Interviewer: The target is a DUF1569 domain-containing protein from Neorhodopirellula lusitana.

Target sequence: MTRRKLNFDSLDEVIQEAQRLLASGYTRNGNWSLGQACRHMRLTIEANMDGYPWWMSITAPVRPLLRWLVLPKLLRGDSPAGLMTAGMFVPPDDMNDAEEIALLAEAVARFKGYQGRLYPHPGFGRLSHSEFERFHAMHAAHHLGFLA

Starting minibinder: LKESRDAVKRTADRVAGFVSGYLEPGKGESPPKPGASPEEAEAADRKFLEKLPRDFRRAVEKFRKDLAAQ

Folding the sequences together gives this model.
Amino acid sequence: MTRRKLNFDSLDEVIQEAQRLLASGYTRNGNWSLGQACRHMRLTIEANMDGYPWWMSITAPVRPLLRWLVLPKLLRGDSPAGLMTAGMFVPPDDMNDAEEIALLAEAVARFKGYQGRLYPHPGFGRLSHSEFERFHAMHAAHHLGFLA
Amino acid sequence: LKESRDAVKRTADRVAGFVSGYLEPGKGESPPKPGASPEEAEAADRKFLEKLPRDFRRAVEKFRKDLAAQ
Repeated sequence: MTRRKLNFDSLDEVIQEAQRLLASGYTRNGNWSLGQACRHMRLTIEANMDGYPWWMSITAPVRPLLRWLVLPKLLRGDSPAGLMTAGMFVPPDDMNDAEEIALLAEAVARFKGYQGRLYPHPGFGRLSHSEFERFHAMHAAHHLGFLA
Repeated sequence: LKESRDAVKRTADRVAGFVSGYLEPGKGESPPKPGASPEEAEAADRKFLEKLPRDFRRAVEKFRKDLAAQ
């Protein structure tokens, strides 16, 4: 596996790295282009503010155990390989990289200024705004790590 | 004991990954089938997610039984 192990402390660093990849050009070591990775990250950040499909509530009874077992390693950058994601988070083919970076930057700005209730995460339950920012940053680190 | 502990970790990762959007490029299962309507894609996601917490709970129960047998 040729994934870089990136570590971001904030969502601003995510945008900086995406912009750097656009400017320098990049190689794809995974299935997604830069634009697709940015779209995927935007969809997950927006769901945190806007809500998840009702049927994801099926995980509610196991969320505390999942949070205890999985979340710390994701925050360390030890994200596992070979996982399938829900289709609502899968980006379309043929994205414009620059356009998707701009849209992601808008979602990041919205998230950083967001004063509403963030929805409980379907895998981890309730997290604080700062915990969610770190989670989203490390989620982006996972996907941007496949681009060099 | 090691085997059942590893199964707990793997199944936990599957549940968390599915709802978190983690995907290993080139090795993950396919996204919803091409040409599926939005309703068909959602139904497939729901059906698939129903299995994951069940598999996780089964792995946890097996680990508990293996641990009790120490």

Designer: All the structures and binding changes we discuss are predictions, not measurements.

Interviewer: The first mutant pairs K27M with E50A. The binder's K27 is a loop residue with no lasting target contact, while E50, in its second helix, rests on the target's I58. What happens?

Designer: Predicted affinity decreases sharply, and the mutant cannot be placed reliably on the target. Alanine may be too short to reach I58, but either substitution could be responsible. The starting design remains our template.

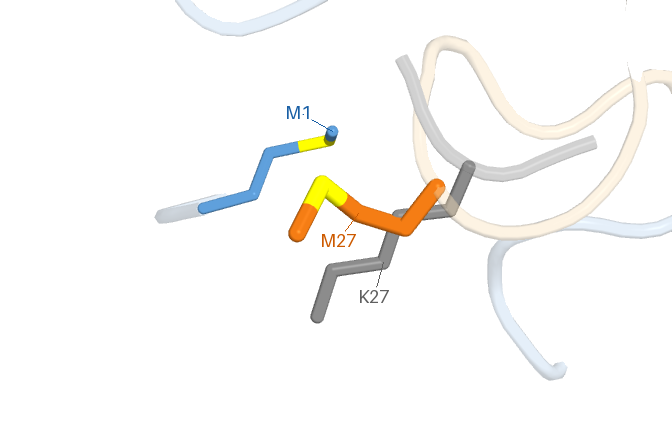
K27M near the target's M1, with the old side chain gray, the new one orange and target residues blue. Dashes in these pictures mark polar contacts in a single prediction; a bond that most other predictions lack is treated as absent in the text.

Interviewer: What about L23V with F56V? In the loop, L23 touches the target's W32 and hydrogen-bonds to H142 through its backbone. In the second helix, F56 lies against the target's V62, L65, L66 and L69.

Designer: That is expected to be a weaker binder, so the template stands. V23 keeps the hydrogen bond and shifts to the target's L83, M84 and T85, while V56 reaches only V62. The binder's E29 and R57 lose contacts too. Uncovering that greasy patch is a plausible cost, though the pair can't be separated.

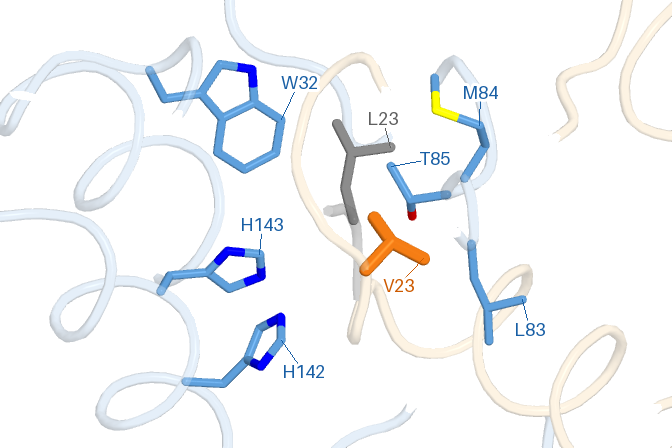
L23V among the target's W32, L83, M84, T85 and H142.

Interviewer: Next come Y22F and P31A, both in the loop. Y22 sits among the target's L74, S79, F135, H139 and H142, and P31 touches its V90.

Designer: Together they are predicted to impair binding severely, leaving no trustworthy arrangement of the complex. Phenylalanine lacks a hydroxyl that may suit those partly polar surroundings, and alanine loosens the backbone, but I can't tell which matters.

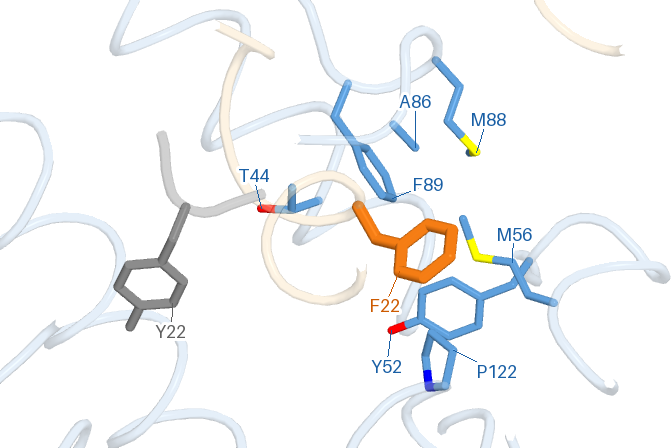
Y22F overlaid on the template's pose, with target residues including T44, Y52, M56 and F89.

Interviewer: And L23P alone, replacing the leucine that meets the target's W32 and H142?

Designer: This one is predicted to improve binding, and it becomes the template. P23 settles against the target's A81 and L83, and the binder's E24 gains contact with the target's N31. The hydrogen bond to H142 disappears, so the benefit may come from proline's ring holding the loop in a shape that fits.

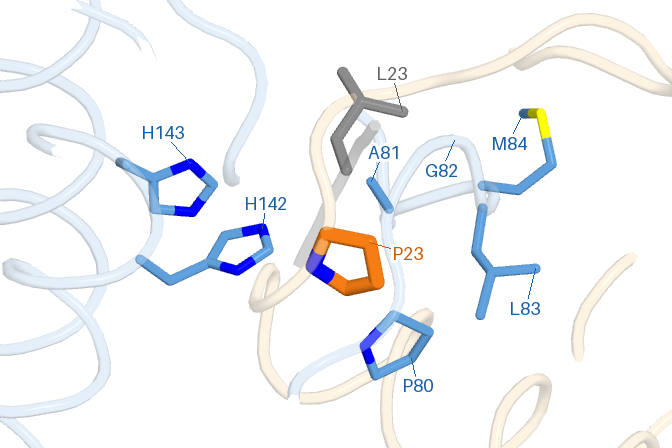
L23P beside the target's A81, L83 and H142.

Interviewer: Now P31L with E42F. In this template P31 touches the target's M84 and G87, and E42, in the second helix, both leans on and hydrogen-bonds to the target's W55.

Designer: The pair is expected to hurt badly, and the binder's position becomes uncertain. Phenylalanine's side chain cannot make that hydrogen bond, and leucine removes a restraint on the loop. Either could explain it, and neither is kept.

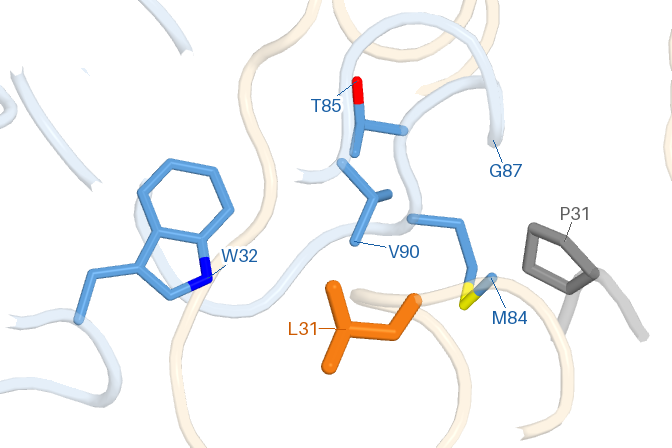
P31L overlaid on the template's pose, near the target's M84, G87 and V90.

Interviewer: How does F56H do by itself, where the phenylalanine covers the target's V62, L65, L66 and L69?

Designer: It is predicted to weaken binding. Histidine holds on to V62 and L65 but loses L66 and L69, and the binder's P23 slips off the target's A81. A smaller, more polar ring probably covers these aliphatic side chains less well, so phenylalanine stays.

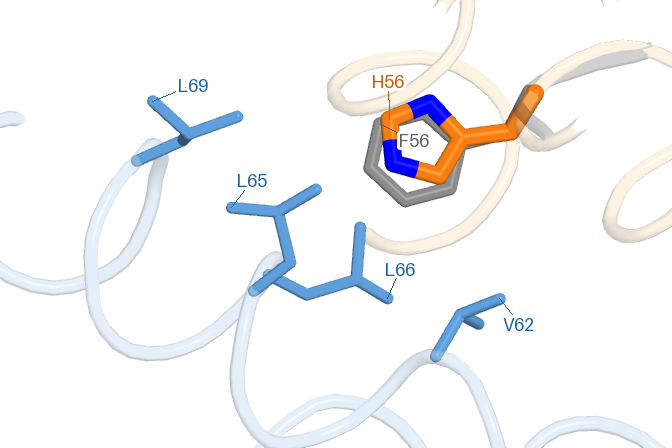
F56H facing the target's V62, L65, L66 and L69.

Interviewer: Then G21D. The backbone of this loop glycine hydrogen-bonds to the target's H40, H139 and H143.

Designer: Predicted affinity decreases steeply, and no dependable binding mode emerges. Glycine lets a backbone approach closely and bend in ways other residues resist. Adding an acidic side chain may strain that fit against the histidines.

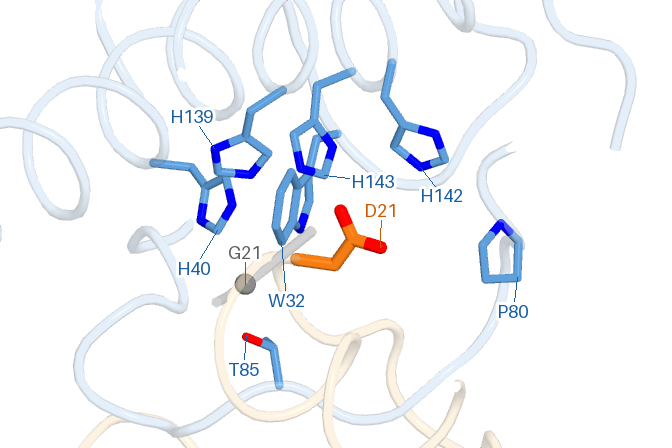
G21D overlaid on the template's pose, by the target's H40, H139 and H143.

Interviewer: What of G26N with F56L? The loop's G26 only grazes the target's G82 and L83, and F56 spans the patch from V62 to L69.

Designer: This is expected to be a much weaker binder. L56 retains only the target's V62 and L65, and N26 touches its M1. The binder's D45 gains a hydrogen bond to the M88 backbone, but E24 and P25 lose their links to the target's N31, and R57 leaves V62. Both a disturbed loop and thinner hydrophobic coverage may contribute.

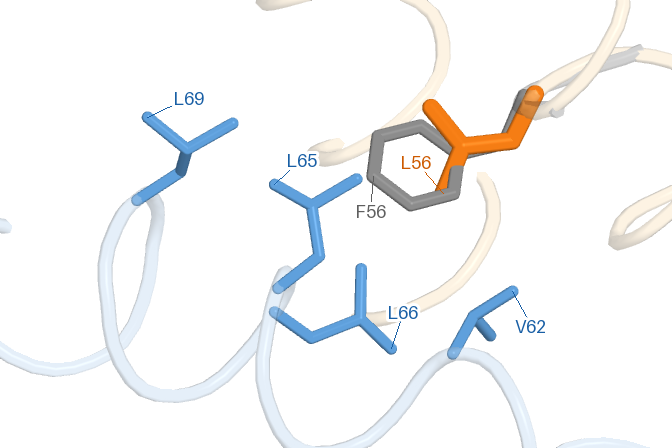
F56L against the target's V62, L65, L66 and L69.

Interviewer: Take E24D with R46A. The loop's E24 touches the target's N31 and W32 and hydrogen-bonds to the N31 backbone. R46, in the second helix, lies on the target's W54 and W55.

Designer: They are predicted to weaken binding greatly, with no convincing placement of the binder. Both shorten a side chain in contact with the target. Arginine's long, positively charged arm suits tryptophan rings, so its loss is a suspect, but this mutant doesn't isolate it.

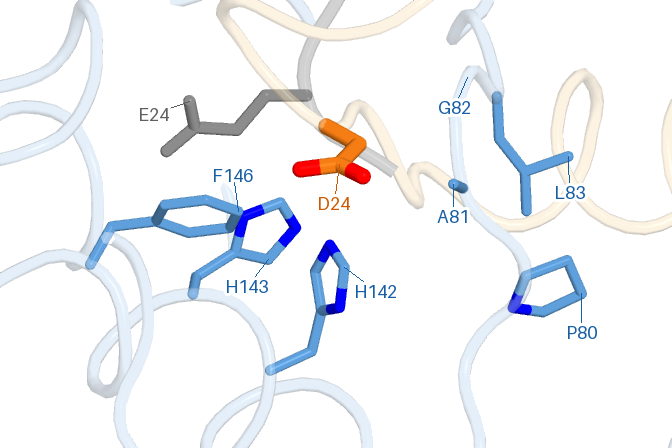
E24D with the target's A81, G82, L83 and F146.

Interviewer: Suppose G28K accompanies F56H. G28 is a loop residue without a regular target contact, and F56 still covers the hydrophobic patch.

Designer: That is expected to hurt considerably, and the complex can't be modelled with confidence. F56H alone is less damaging in the predictions, so G28K seems to add a cost, perhaps by restricting how the loop turns.

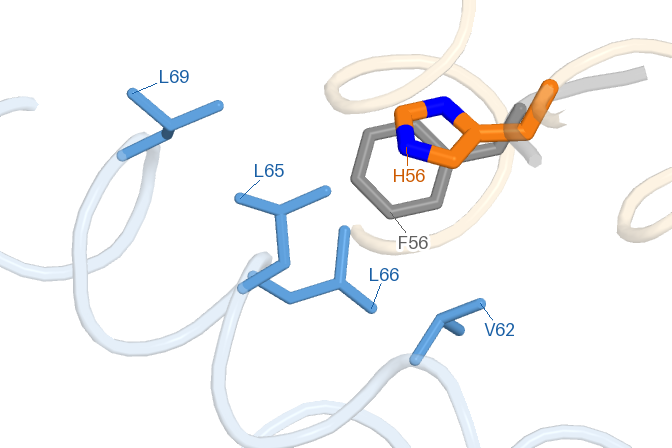
F56H shown with the target's V62, L65, L66 and L69.

Interviewer: What about R46L alone, swapping out the arginine on the target's W54 and W55?

Designer: Predicted affinity decreases heavily, and the binder finds no reliable position. Being hydrophobic is apparently not enough beside these tryptophans. Leucine lacks arginine's reach and the positive charge that can attract an aromatic face.

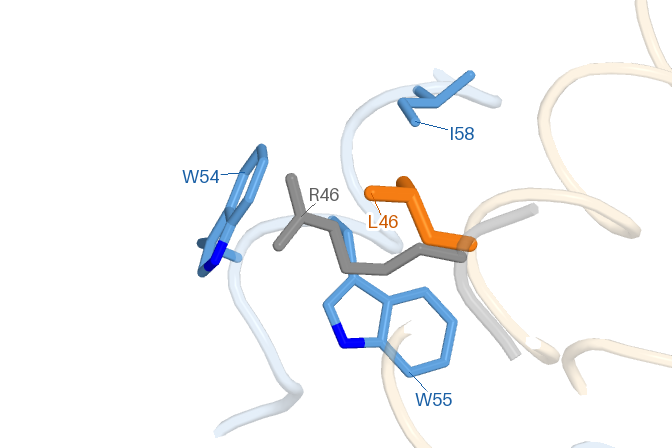
R46L near the target's W54, W55 and I58.

Interviewer: And E50D, at the glutamate resting on the target's I58?

Designer: It is predicted to impair binding severely, again with the placement unresolved. The charge is unchanged, so length or helix stability may matter, since aspartate is shorter and less comfortable in a helix. That modest contact hardly explains so large an effect.

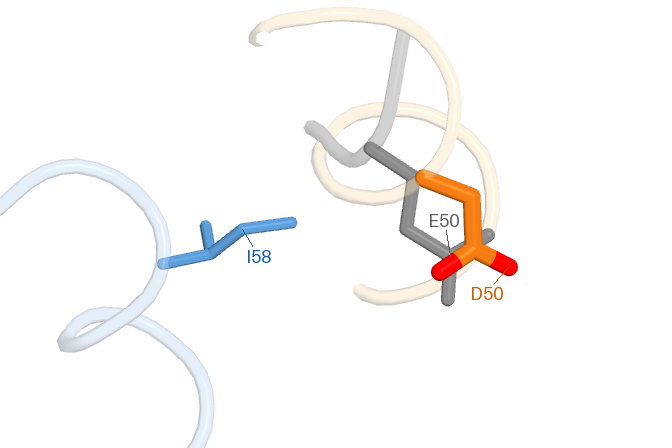
E50D overlaid on the template's pose, next to the target's I58.

Interviewer: Next is R14K with P53T. R14, in the first helix, just brushes the target's L83, and P53, in the second, brushes its I58 and T59.

Designer: The pair is predicted to strengthen binding, and both enter the template. K14 still only skims L83, but T53 now sits against I58, which the binder's L49 leaves. The binder's F18 gains a backbone hydrogen bond to the target's T85, while P23 and E24 lose touch with A81 and N31. Removing a proline may steady the helix, though I can't credit either substitution alone.

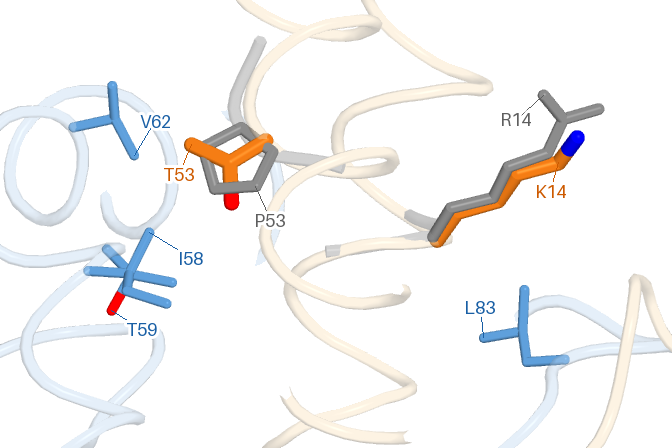
P53T and R14K with the target's I58, T59, V62 and L83.

Interviewer: How about K9L and P32V? Neither K9, in the first helix, nor P32, in the loop, has a persistent target contact in this template.

Designer: Predicted affinity increases, making this the new template. L9 lightly touches the target's L69, and V32 its G87. Elsewhere, the binder's E29 gains a hydrogen bond to the target's W32 and a backbone pairing with T85. With such faint direct contacts, the gain may come from the loop settling differently.

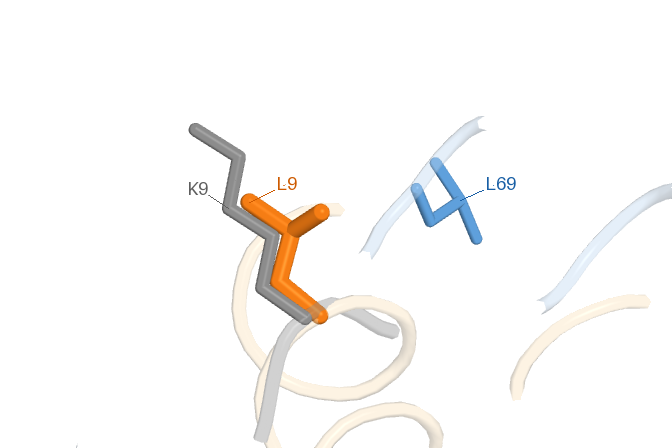
K9L beside the target's L69.

Interviewer: Consider Y22H with F56K. Y22 nestles among the target's L74, S79, F135, H139 and H142, and F56 lies over V62, L65, L66 and L69.

Designer: The mutant is expected to be a far weaker binder. H22 loses S79 and F135, and K56 keeps only V62. The binder's E24 gains a backbone pairing with the target's L83, and L49 takes I58 back from T53. Probably both sites suffer, with a smaller ring in one and a charge facing hydrophobic residues in the other.

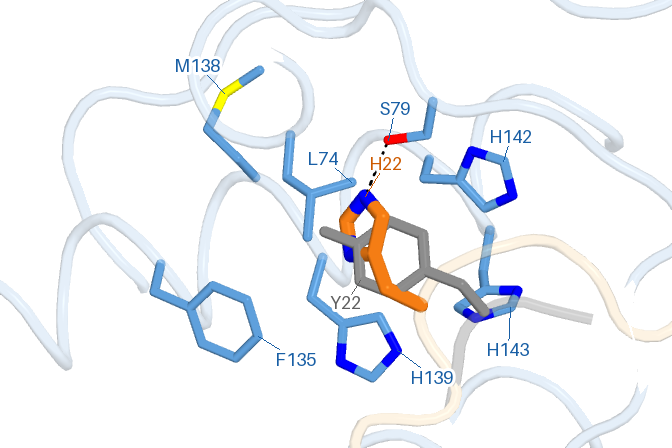
Y22H among the target's L74, S79, F135, H139 and H142.

Interviewer: What happens with E29N and R46K? E29 touches and hydrogen-bonds to the target's W32 and pairs with the T85 backbone, while R46 lies on W54 and W55.

Designer: Predicted affinity is about the same, so neither is adopted. N29 keeps the W32 contact and backbone pairing but hydrogen-bonds to the target's N31 instead, as does the backbone of the binder's G26. K46 stays on the tryptophans. Given the leucine result, that suggests a long, positive side chain is what counts there.

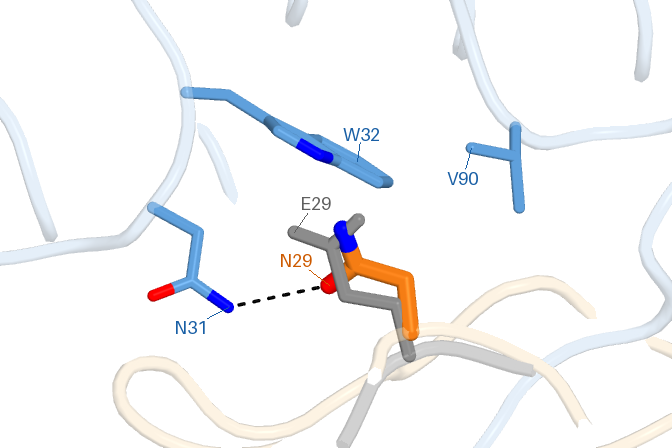
E29N with the target's N31, W32 and V90.

Interviewer: And S20V? This serine in the first helix hydrogen-bonds through its backbone to the target's H139.

Designer: It is expected to leave binding essentially unchanged, and the template keeps serine. V20 preserves the bond and adds contact with the target's F124, F135 and H139. However, the binder's Y22 trades F135 for P80, and F18 loses its bond to T85 while E24 gains one to N31. The gains and losses may cancel.

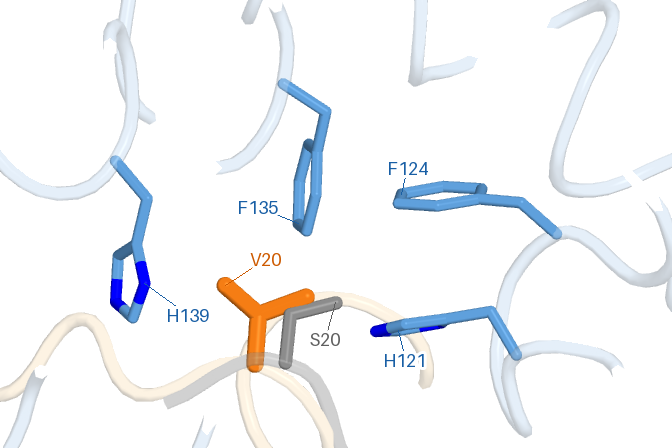
S20V near the target's F124, F135 and H139.

Interviewer: Now G21E with E42D. G21's backbone bonds to the target's H40, H139 and H143, and E42 touches and hydrogen-bonds to its W55.

Designer: The combination is predicted to impair binding. E21 keeps the backbone bonds and adds contact with the target's H40, T44, F89 and H139, while D42 preserves the W55 interactions. These contacts don't explain the decline. A side chain can evidently fit at 21, but confining an acid there may be costly, which would also fit G21D.

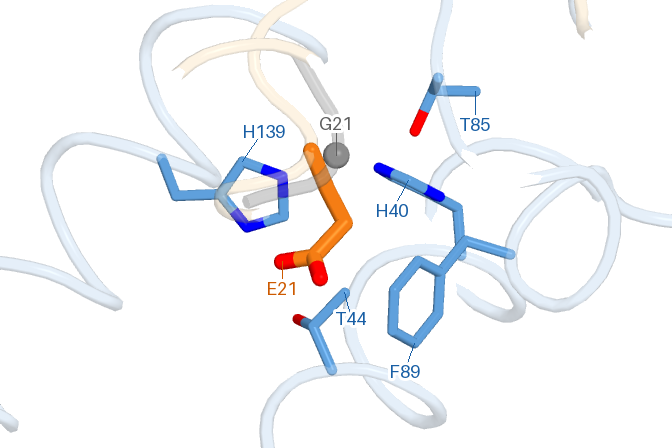
G21E among the target's H40, T44, F89 and H139.

Interviewer: Which design comes out best overall?

Designer: The template carrying K9L, R14K, L23P, P32V and P53T. It is expected to be a much stronger binder than the starting design, and its interface is modelled with confidence.

Final sequence: LKESRDAVLRTADKVAGFVSGYPEPGKGESPVKPGASPEEAEAADRKFLEKLTRDFRRAVEKFRKDLAAQ

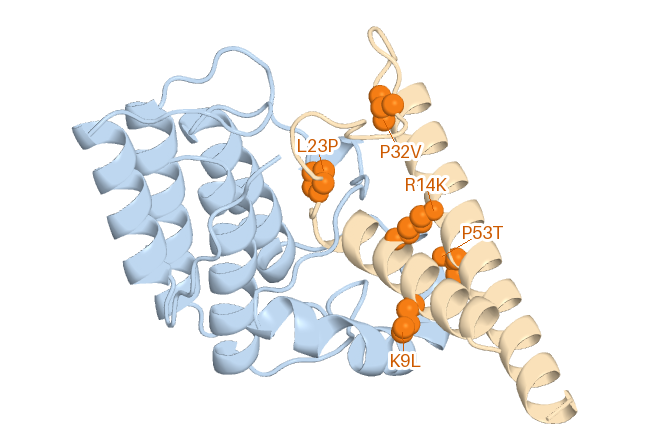
The whole final complex, with the target pale blue, the binder pale orange and side chains that differ from the start as orange spheres.

Interviewer: So what does this target want from a binder?

Designer: The predictions favor a loop held close to the target's H40, H139 and H143, with glycine at binder position 21, tyrosine at 22 and proline at 23. The binder's F18 and E29 fasten to the backbone around the target's T85. In the first helix, V15, A16 and V19 supply hydrophobic contact and D13 forms a salt bridge with the target's K73, though these go untested.

In the second helix, the predictions favor phenylalanine at 56 over the target's V62, L65, L66 and L69, arginine or possibly lysine at 46 on W54 and W55, and glutamate at 50 beside I58. The binder's E42 and D45 also meet W55. Threonine at 53, lysine at 14, leucine at 9 and valine at 32 have support only as pairs.

They argue against acids at 21, smaller or polar residues at 56, and shorter side chains at 46 or 50. Replacing the loop's G26, G28 or P31 also looks risky, although that evidence comes from double mutants.